Researcher: The target is a phage tail assembly chaperone-like domain-containing protein from Pseudomonas.

Target sequence: MSVEMKYYKRPDGIGLPFAFHADGSQDAFILPGLVLMTDAEVQEHIERVTAPQALPADSERQWRDAELAALIWLRDRHRDQLEIGVATTLTAEQFSELLVFMQALRDWPQSEAFPDSAQRPVAPPWIADQSQ

Starting nanobody, numbered sequentially: QVQLVESGGGLVQAGGTLKLSCAASGSTSGIYLMAWYRQAPGKQRELVASINIFGIPNYADSVKGRFTISKDNAENTLYLRMNSLKPEDTAVYYCKAVQRIMYSDDDYWGQGTQVTVSS

Folding the sequences together gives this model.
Amino acid sequence: MSVEMKYYKRPDGIGLPFAFHADGSQDAFILPGLVLMTDAEVQEHIERVTAPQALPADSERQWRDAELAALIWLRDRHRDQLEIGVATTLTAEQFSELLVFMQALRDWPQSEAFPDSAQRPVAPPWIADQSQ
Amino acid sequence: QVQLVESGGGLVQAGGTLKLSCAASGSTSGIYLMAWYRQAPGKQRELVASINIFGIPNYADSVKGRFTISKDNAENTLYLRMNSLKPEDTAVYYCKAVQRIMYSDDDYWGQGTQVTVSS
């Protein structure tokens, strides 16, 4: 049986909800400004994402896949640093922003704006400063 | 890390019944959707039925009234009861789980179970 979850959304409503353990163990990762969702709001969003997916525009899926692949090393480095107990290169806020952006990329084919490349999820600006 | 293992497929005569099972194991917190998909030869994988964390199902039009999705939360097992089977239901059936933890969504798929409906 799973730990009960609580759900948050961005104030502009863009994207899918974010889920955290209801026991508060993950509260440090909840970005400021996110809005706690009601059960009805969660249900409406979940029902929307279970609808049959629109036929994909192949080029936008390819862009999304490439973007995600390029970010995995940042996520892995942060998690590895936490695991071994050294100072992390990204702040907790930056790491949360990274994960939010990666989720927006995963959700891109299901958004109403897809496949309009002008409406792509926008990377946090600090990502451009990172190098392997 | 969620592992999904399907069972219950097989060969059945048209009009028959099968019950598919999908056992979920591993770190299952945050799964908010489980679903059955199927893929017939030469066709794209299609959603058959889903069930959300609130127990609300959705069905493809082609299976409404014939198939029933359910979940046993205590055993972490998803079911699909398929009645009045038709030859066009012949496909590999896949279990899917969608997990959300913090800002990450991960999809998990089983390896599939073959359902063959003979006329």
């Amino acid at each position: 049986m799973s730990v009960e979850m609580k759900y948050y959304k961005r104030p502009d409503g863009i994207g899918l909800p974010f889920a955290f353990h209801a026991d508060g163990s993950q509260d440090a990762f909840i970005l400021p400004g996110l809005v706690l969702m009601t059960d009805a709001e969660v249900q409406e969003h979940i029902e929307r994402v279970t609808a049959p997916q629109a036929l994909p525009a192949d080029s936008e899926r390819q862009w999304r896949d490439a973007e995600l692949a390029a970010l995995i090393w940042l996520r892995d480095r942060h998690r590895d640093q936490l695991e071994i107990g050294v100072a992390t290169t990204l702040t907790a806020e930056q790491f949360s922003e990274l994960l939010v952006f990666m989720q927006a990329l995963r959700d891109w084919p299901q958004s109403e704006a897809f496949p309009d490349s002008a409406q792509r999820p926008v990377a946090p600006p600090w990502i451009a400063d990172q190098s392997q | 890390q969620v592992q999904l293992v399907e069972s219950g497929g097989g060969l059945v005569q048209a009009g028959g019944t099968l019950k598919l099972s999908c056992a979920a194991s591993g770190s299952t917190s945050g799964i908010y959707l489980m679903a059955w998909y199927r893929q017939a030869p030469g066709k794209q994988r299609e959603l058959v039925a889903s069930i959300n964390i609130f127990g609300i199902p959705n069905y493809a039009d082609s299976v409404k009234g014939r198939f029933t999705i359910s979940k046993d939360n205590a055993e972490n097992t998803l079911y699909l009861r398929m009645n009045s089977l038709k030859p066009e239901d012949t496909a590999v059936y896949y279990c899917k789980a969608v997990q959300r933890i913090m800002y990450s969504d991960d999809d998990y798929w089983g390896q599939g179970t073959q359902v063959t409906v003979s006329s």

Modeller: Every structure, gain, loss and tie here is computed rather than measured.

Researcher: What does N to W at position 58 of the binder do?

Modeller: It is predicted to be harmless, but no real help. This CDR2 residue goes from grazing target T50 to packing against target P52, while binder R100 loses contact with target A19. The parent stays.

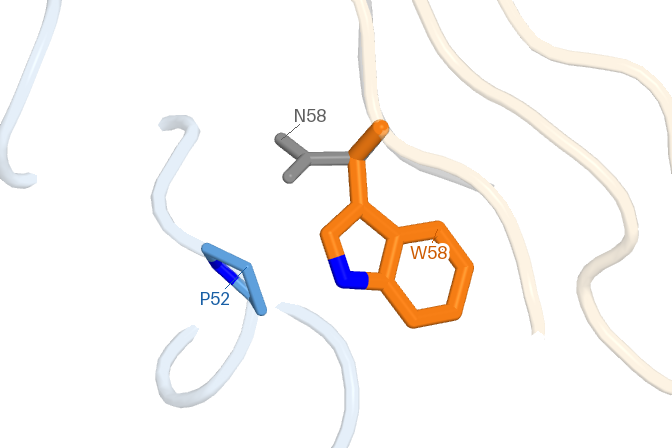
N to W at binder position 58 near target P52, with the old side chain gray, the new orange and the target blue. Only one of the repeated predictions is pictured each time, with dashes for its possible hydrogen bonds; the text goes by what most predictions agree on, which may be fewer bonds.

Researcher: And Y to G at position 32, with N to S at 58?

Modeller: That variant is far inferior by the score. Y32, in CDR1, rests against target I46, and glycine has no side chain to do so. No reliable pose emerges, and the substitutions cannot be judged separately.

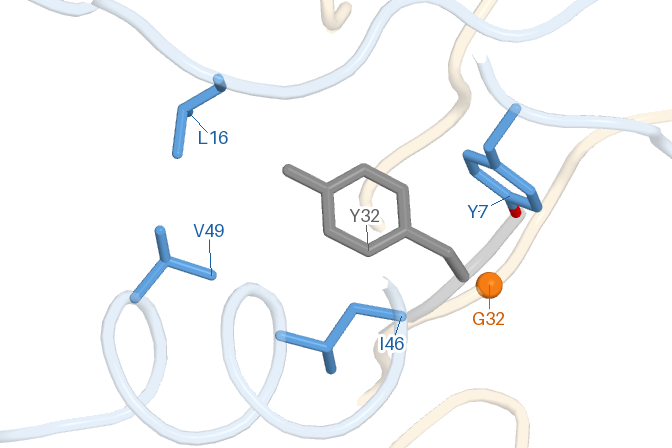
Y to G at position 32, with target Y7, I46 and V49.

Researcher: What about Y to F at position 103, with S to R at 104?

Modeller: The modelled interface deteriorates sharply, leaving the pose uncertain. In CDR3, Y103 packs against target F18, F20, L31 and L34 and hydrogen-bonds to the backbone of F29 and L31; S104 has no consistent contact. Losing the hydroxyl may matter, but so may adding a bulky charge.

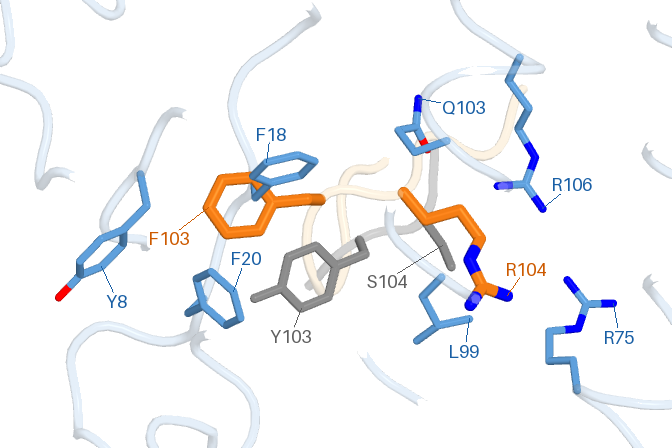
Y to F at position 103 and S to R at 104, with target F18 and F20.

Researcher: How does I to T at position 56 fare?

Modeller: It is predicted to be helpful, and this variant becomes the parent. Isoleucine only brushes target E47, whereas threonine packs against it and hydrogen-bonds to it, as binder N52 now does too. A hydroxyl probably suits that carboxylate better than hydrocarbon does.

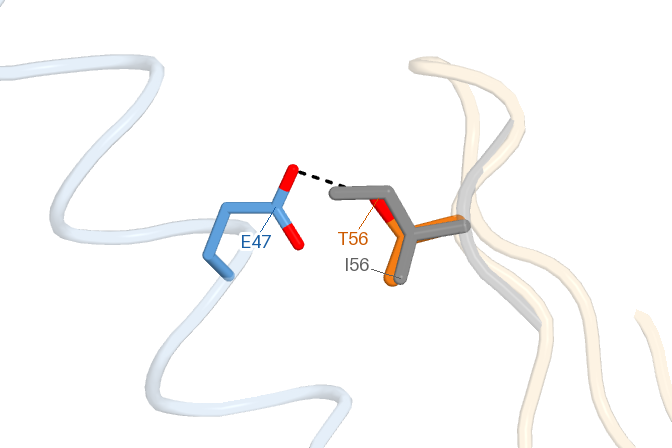
I to T at position 56, beside target E47.

Researcher: Next, I to Y at position 101?

Modeller: It is inferior by the score, so the parent stands. Tyrosine keeps isoleucine's packing on target M5, adds H21, and hydrogen-bonds to H21 and Q26. Binder F54 also reaches target V42. However, binder S29 loses its bond to H21, and binder N52 its bond to E47 and packing on T50, which may outweigh the gains.

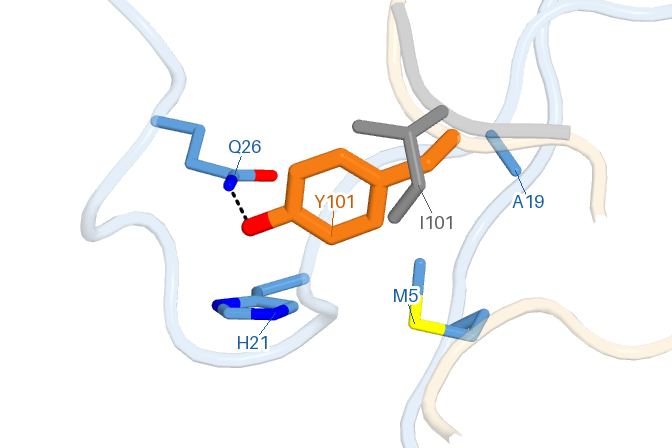
I to Y at position 101, with target M5, H21 and Q26.

Researcher: What of Y to S at position 32?

Modeller: It is predicted to be very harmful, with no dependable pose. The parent's ring lies against I46 and T50 on a target helix, and serine is presumably too small to cover that surface.

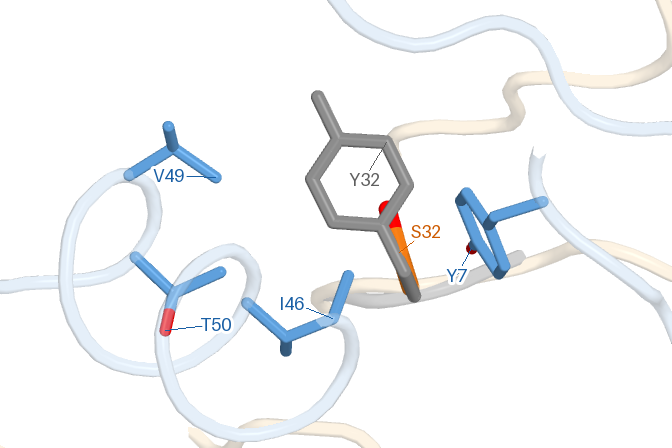
Y to S at position 32, with target I46 and T50.

Researcher: And Y to D at position 32, with L to I at 33?

Modeller: The modelled interface deteriorates greatly, and the binder cannot be placed with confidence. Aspartate puts a charge where the ring meets target I46 and T50, while isoleucine reshapes L33, which also packs on T50. Losing the ring could be enough, though either substitution may contribute.

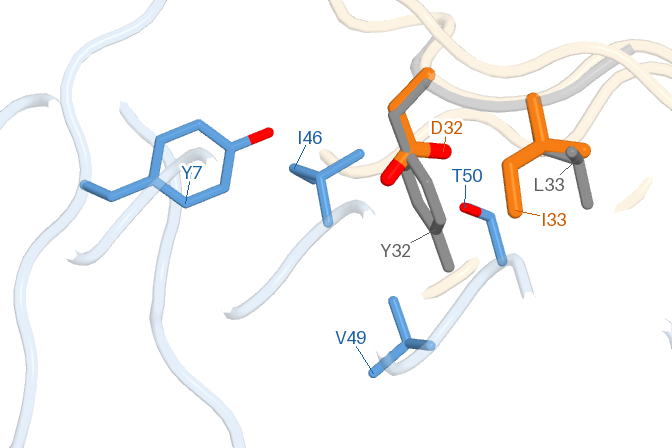
Y to D at position 32 and L to I at 33, with target I46 and T50.

Researcher: What happens with G to P at position 30?

Modeller: The variant is far inferior by the score and has no trustworthy pose. G30 only skims target M5, so contacts explain little. Proline may forbid a backbone shape that CDR1 needs.

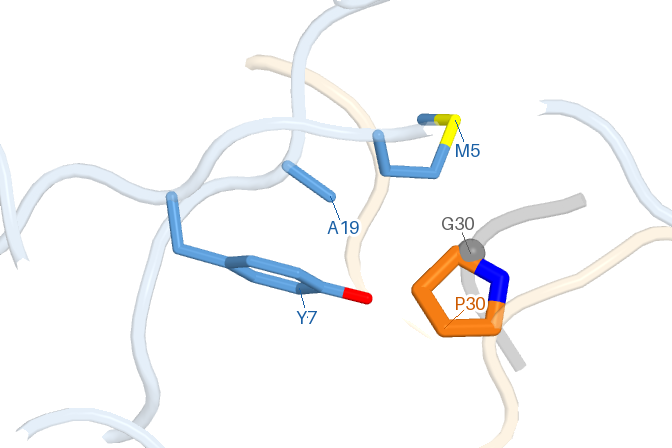
G to P at position 30, near target M5, Y7 and A19.

Researcher: How about I to N at position 101?

Modeller: It is predicted to be strongly harmful, and the pose is unresolved. Isoleucine and tyrosine both pack on target M5; asparagine may be too small and polar for that job.

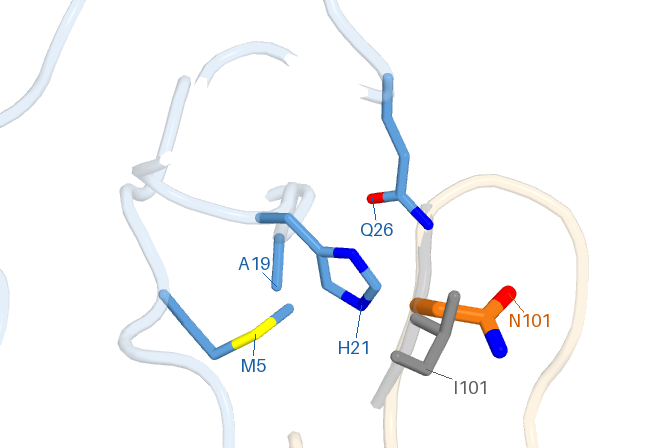
I to N at position 101, with target M5 and H21.

Researcher: And S to V at position 29?

Modeller: The modelled interface deteriorates badly, with no convincing placement. Serine sits against target V3 and hydrogen-bonds to H21. Valine cannot form that bond, and its branch may crowd the site.

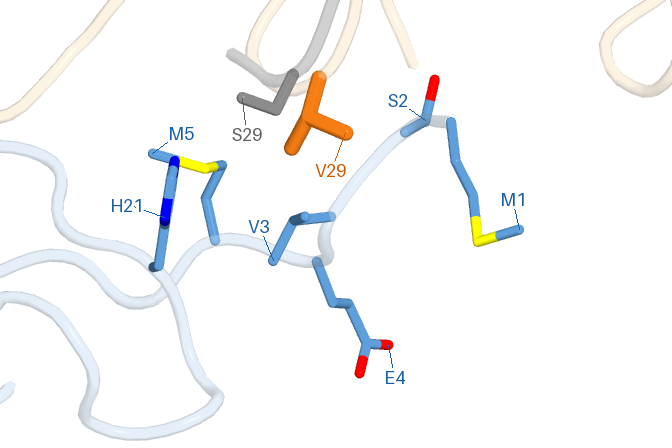
S to V at position 29, with target V3 and H21.

Researcher: What about Y to W at position 32, with I to T at 101?

Modeller: The pair is far inferior by the score, again without a reliable pose. Tryptophan may fit poorly against target I46 and T50, or threonine may offer target M5 too little nonpolar surface.

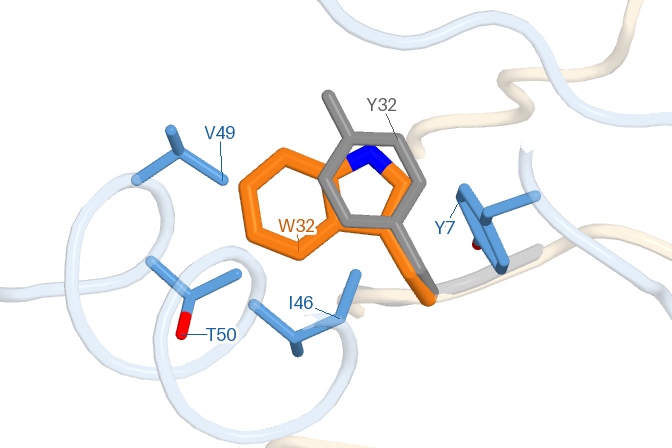
Y to W at position 32, with target I46 and T50.

Researcher: And N to T at position 52, with N to Y at 58?

Modeller: Together they are predicted to be harmful. N52 packs on target I46 and T50 and hydrogen-bonds to E47 and T50; threonine retains only the I46 contact. Position 58 meets target P52 either way, so the lost bonds are the likelier cause, though that is not isolated.

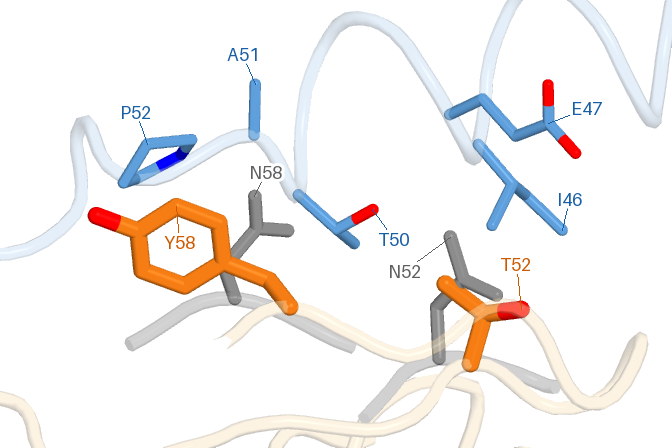
N to T at position 52 and N to Y at 58, with target I46, E47, T50 and P52.

Researcher: What does D to S at position 106 do?

Modeller: The modelled interface is essentially unchanged, and the parent stays. Neither side chain at this CDR3 position has a lasting contact with the target.

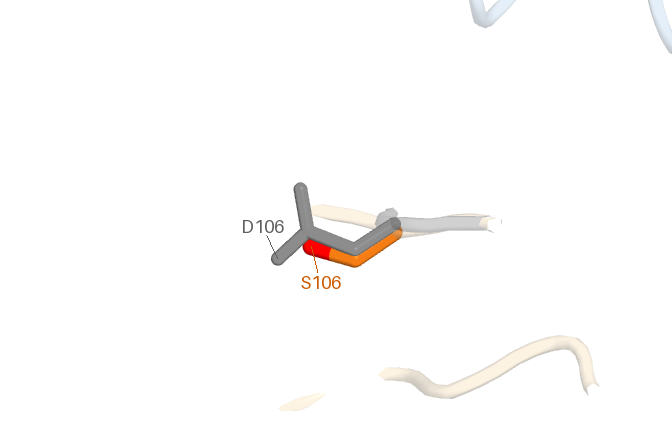
D to S at position 106, with no target residue close enough to draw.

Researcher: And R to G at position 100?

Modeller: It is superior by the score and joins T56 in the new parent. Arginine packs on target A19, which glycine hardly reaches, so contacts do not explain the gain. Perhaps glycine lets CDR3 settle more easily.

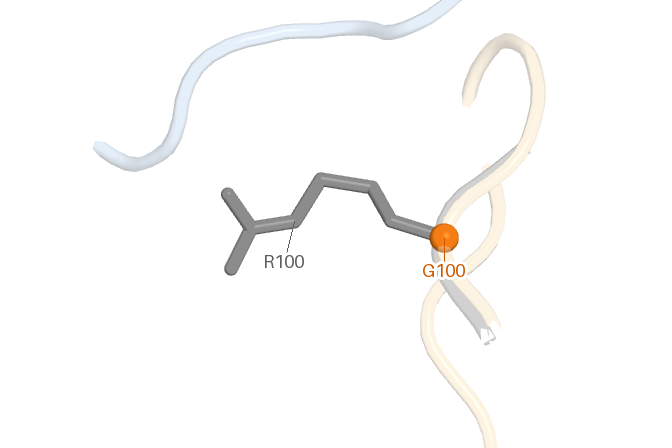
R to G at position 100, with no target residue close enough to draw.

Researcher: What about V to K at position 98, with I to Y at 101?

Modeller: The modelled interface improves, and both are kept. Valine merely grazes target R61, while lysine forms a salt bridge with target D58. Tyrosine again adds H21 packing and bonds to H21 and Q26, retaining M5. Binder S29 trades its H21 bond for one to the target's V3 backbone, and binder L33 and D105 gain target L55 and L16, respectively. Since Y101 is unfavorable in the earlier parent, K98 or G100 may make the difference, but no variant separates their roles.

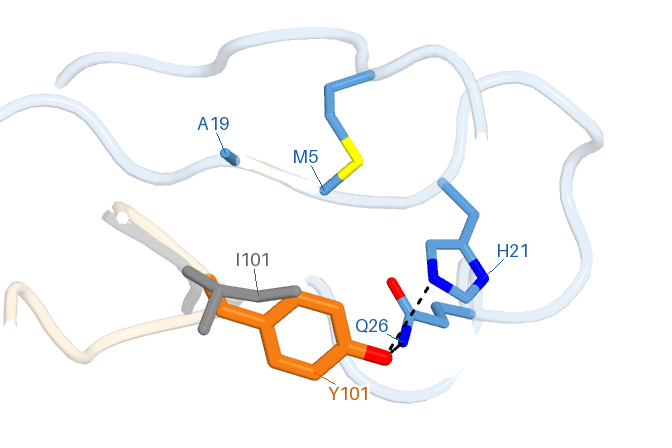
I to Y at position 101, with target M5, H21 and Q26.

Researcher: Which design is best overall?

Modeller: This last variant, carrying T56, K98, G100 and Y101. It is far superior to the start by the score, with moderate confidence in its predicted interface.

Final sequence: QVQLVESGGGLVQAGGTLKLSCAASGSTSGIYLMAWYRQAPGKQRELVASINIFGTPNYADSVKGRFTISKDNAENTLYLRMNSLKPEDTAVYYCKAKQGYMYSDDDYWGQGTQVTVSS

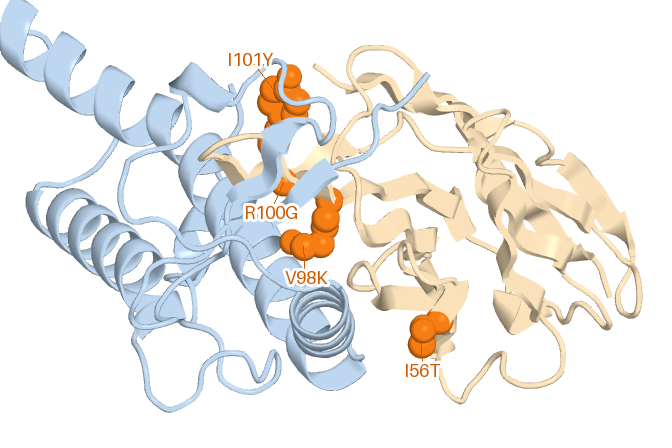
The final complex, with the target pale blue, the binder pale orange and substituted side chains as orange spheres.

Researcher: What does this target want from a binder?

Modeller: The predictions favor covering two largely nonpolar patches. Binder Y32, L33, I53 and F54 lie along the target helix bearing I46 and T50, with tyrosine preferred at 32. Binder M102 and Y103 engage the patch around target F18, F20 and L31, and M102 pairs its backbone with target A19.

Around these, the predictions favor hydrogen-bonding N52 and T56 facing target E47, serine at 29, and glycine at 30 and 100. Position 101 suits a sizeable side chain against target M5, with tyrosine favored only alongside G100 and K98, the partner of target D58. Positions 58 and 106 appear more tolerant. The predictions argue against small residues at 32, asparagine at 101, valine at 29 and proline at 30.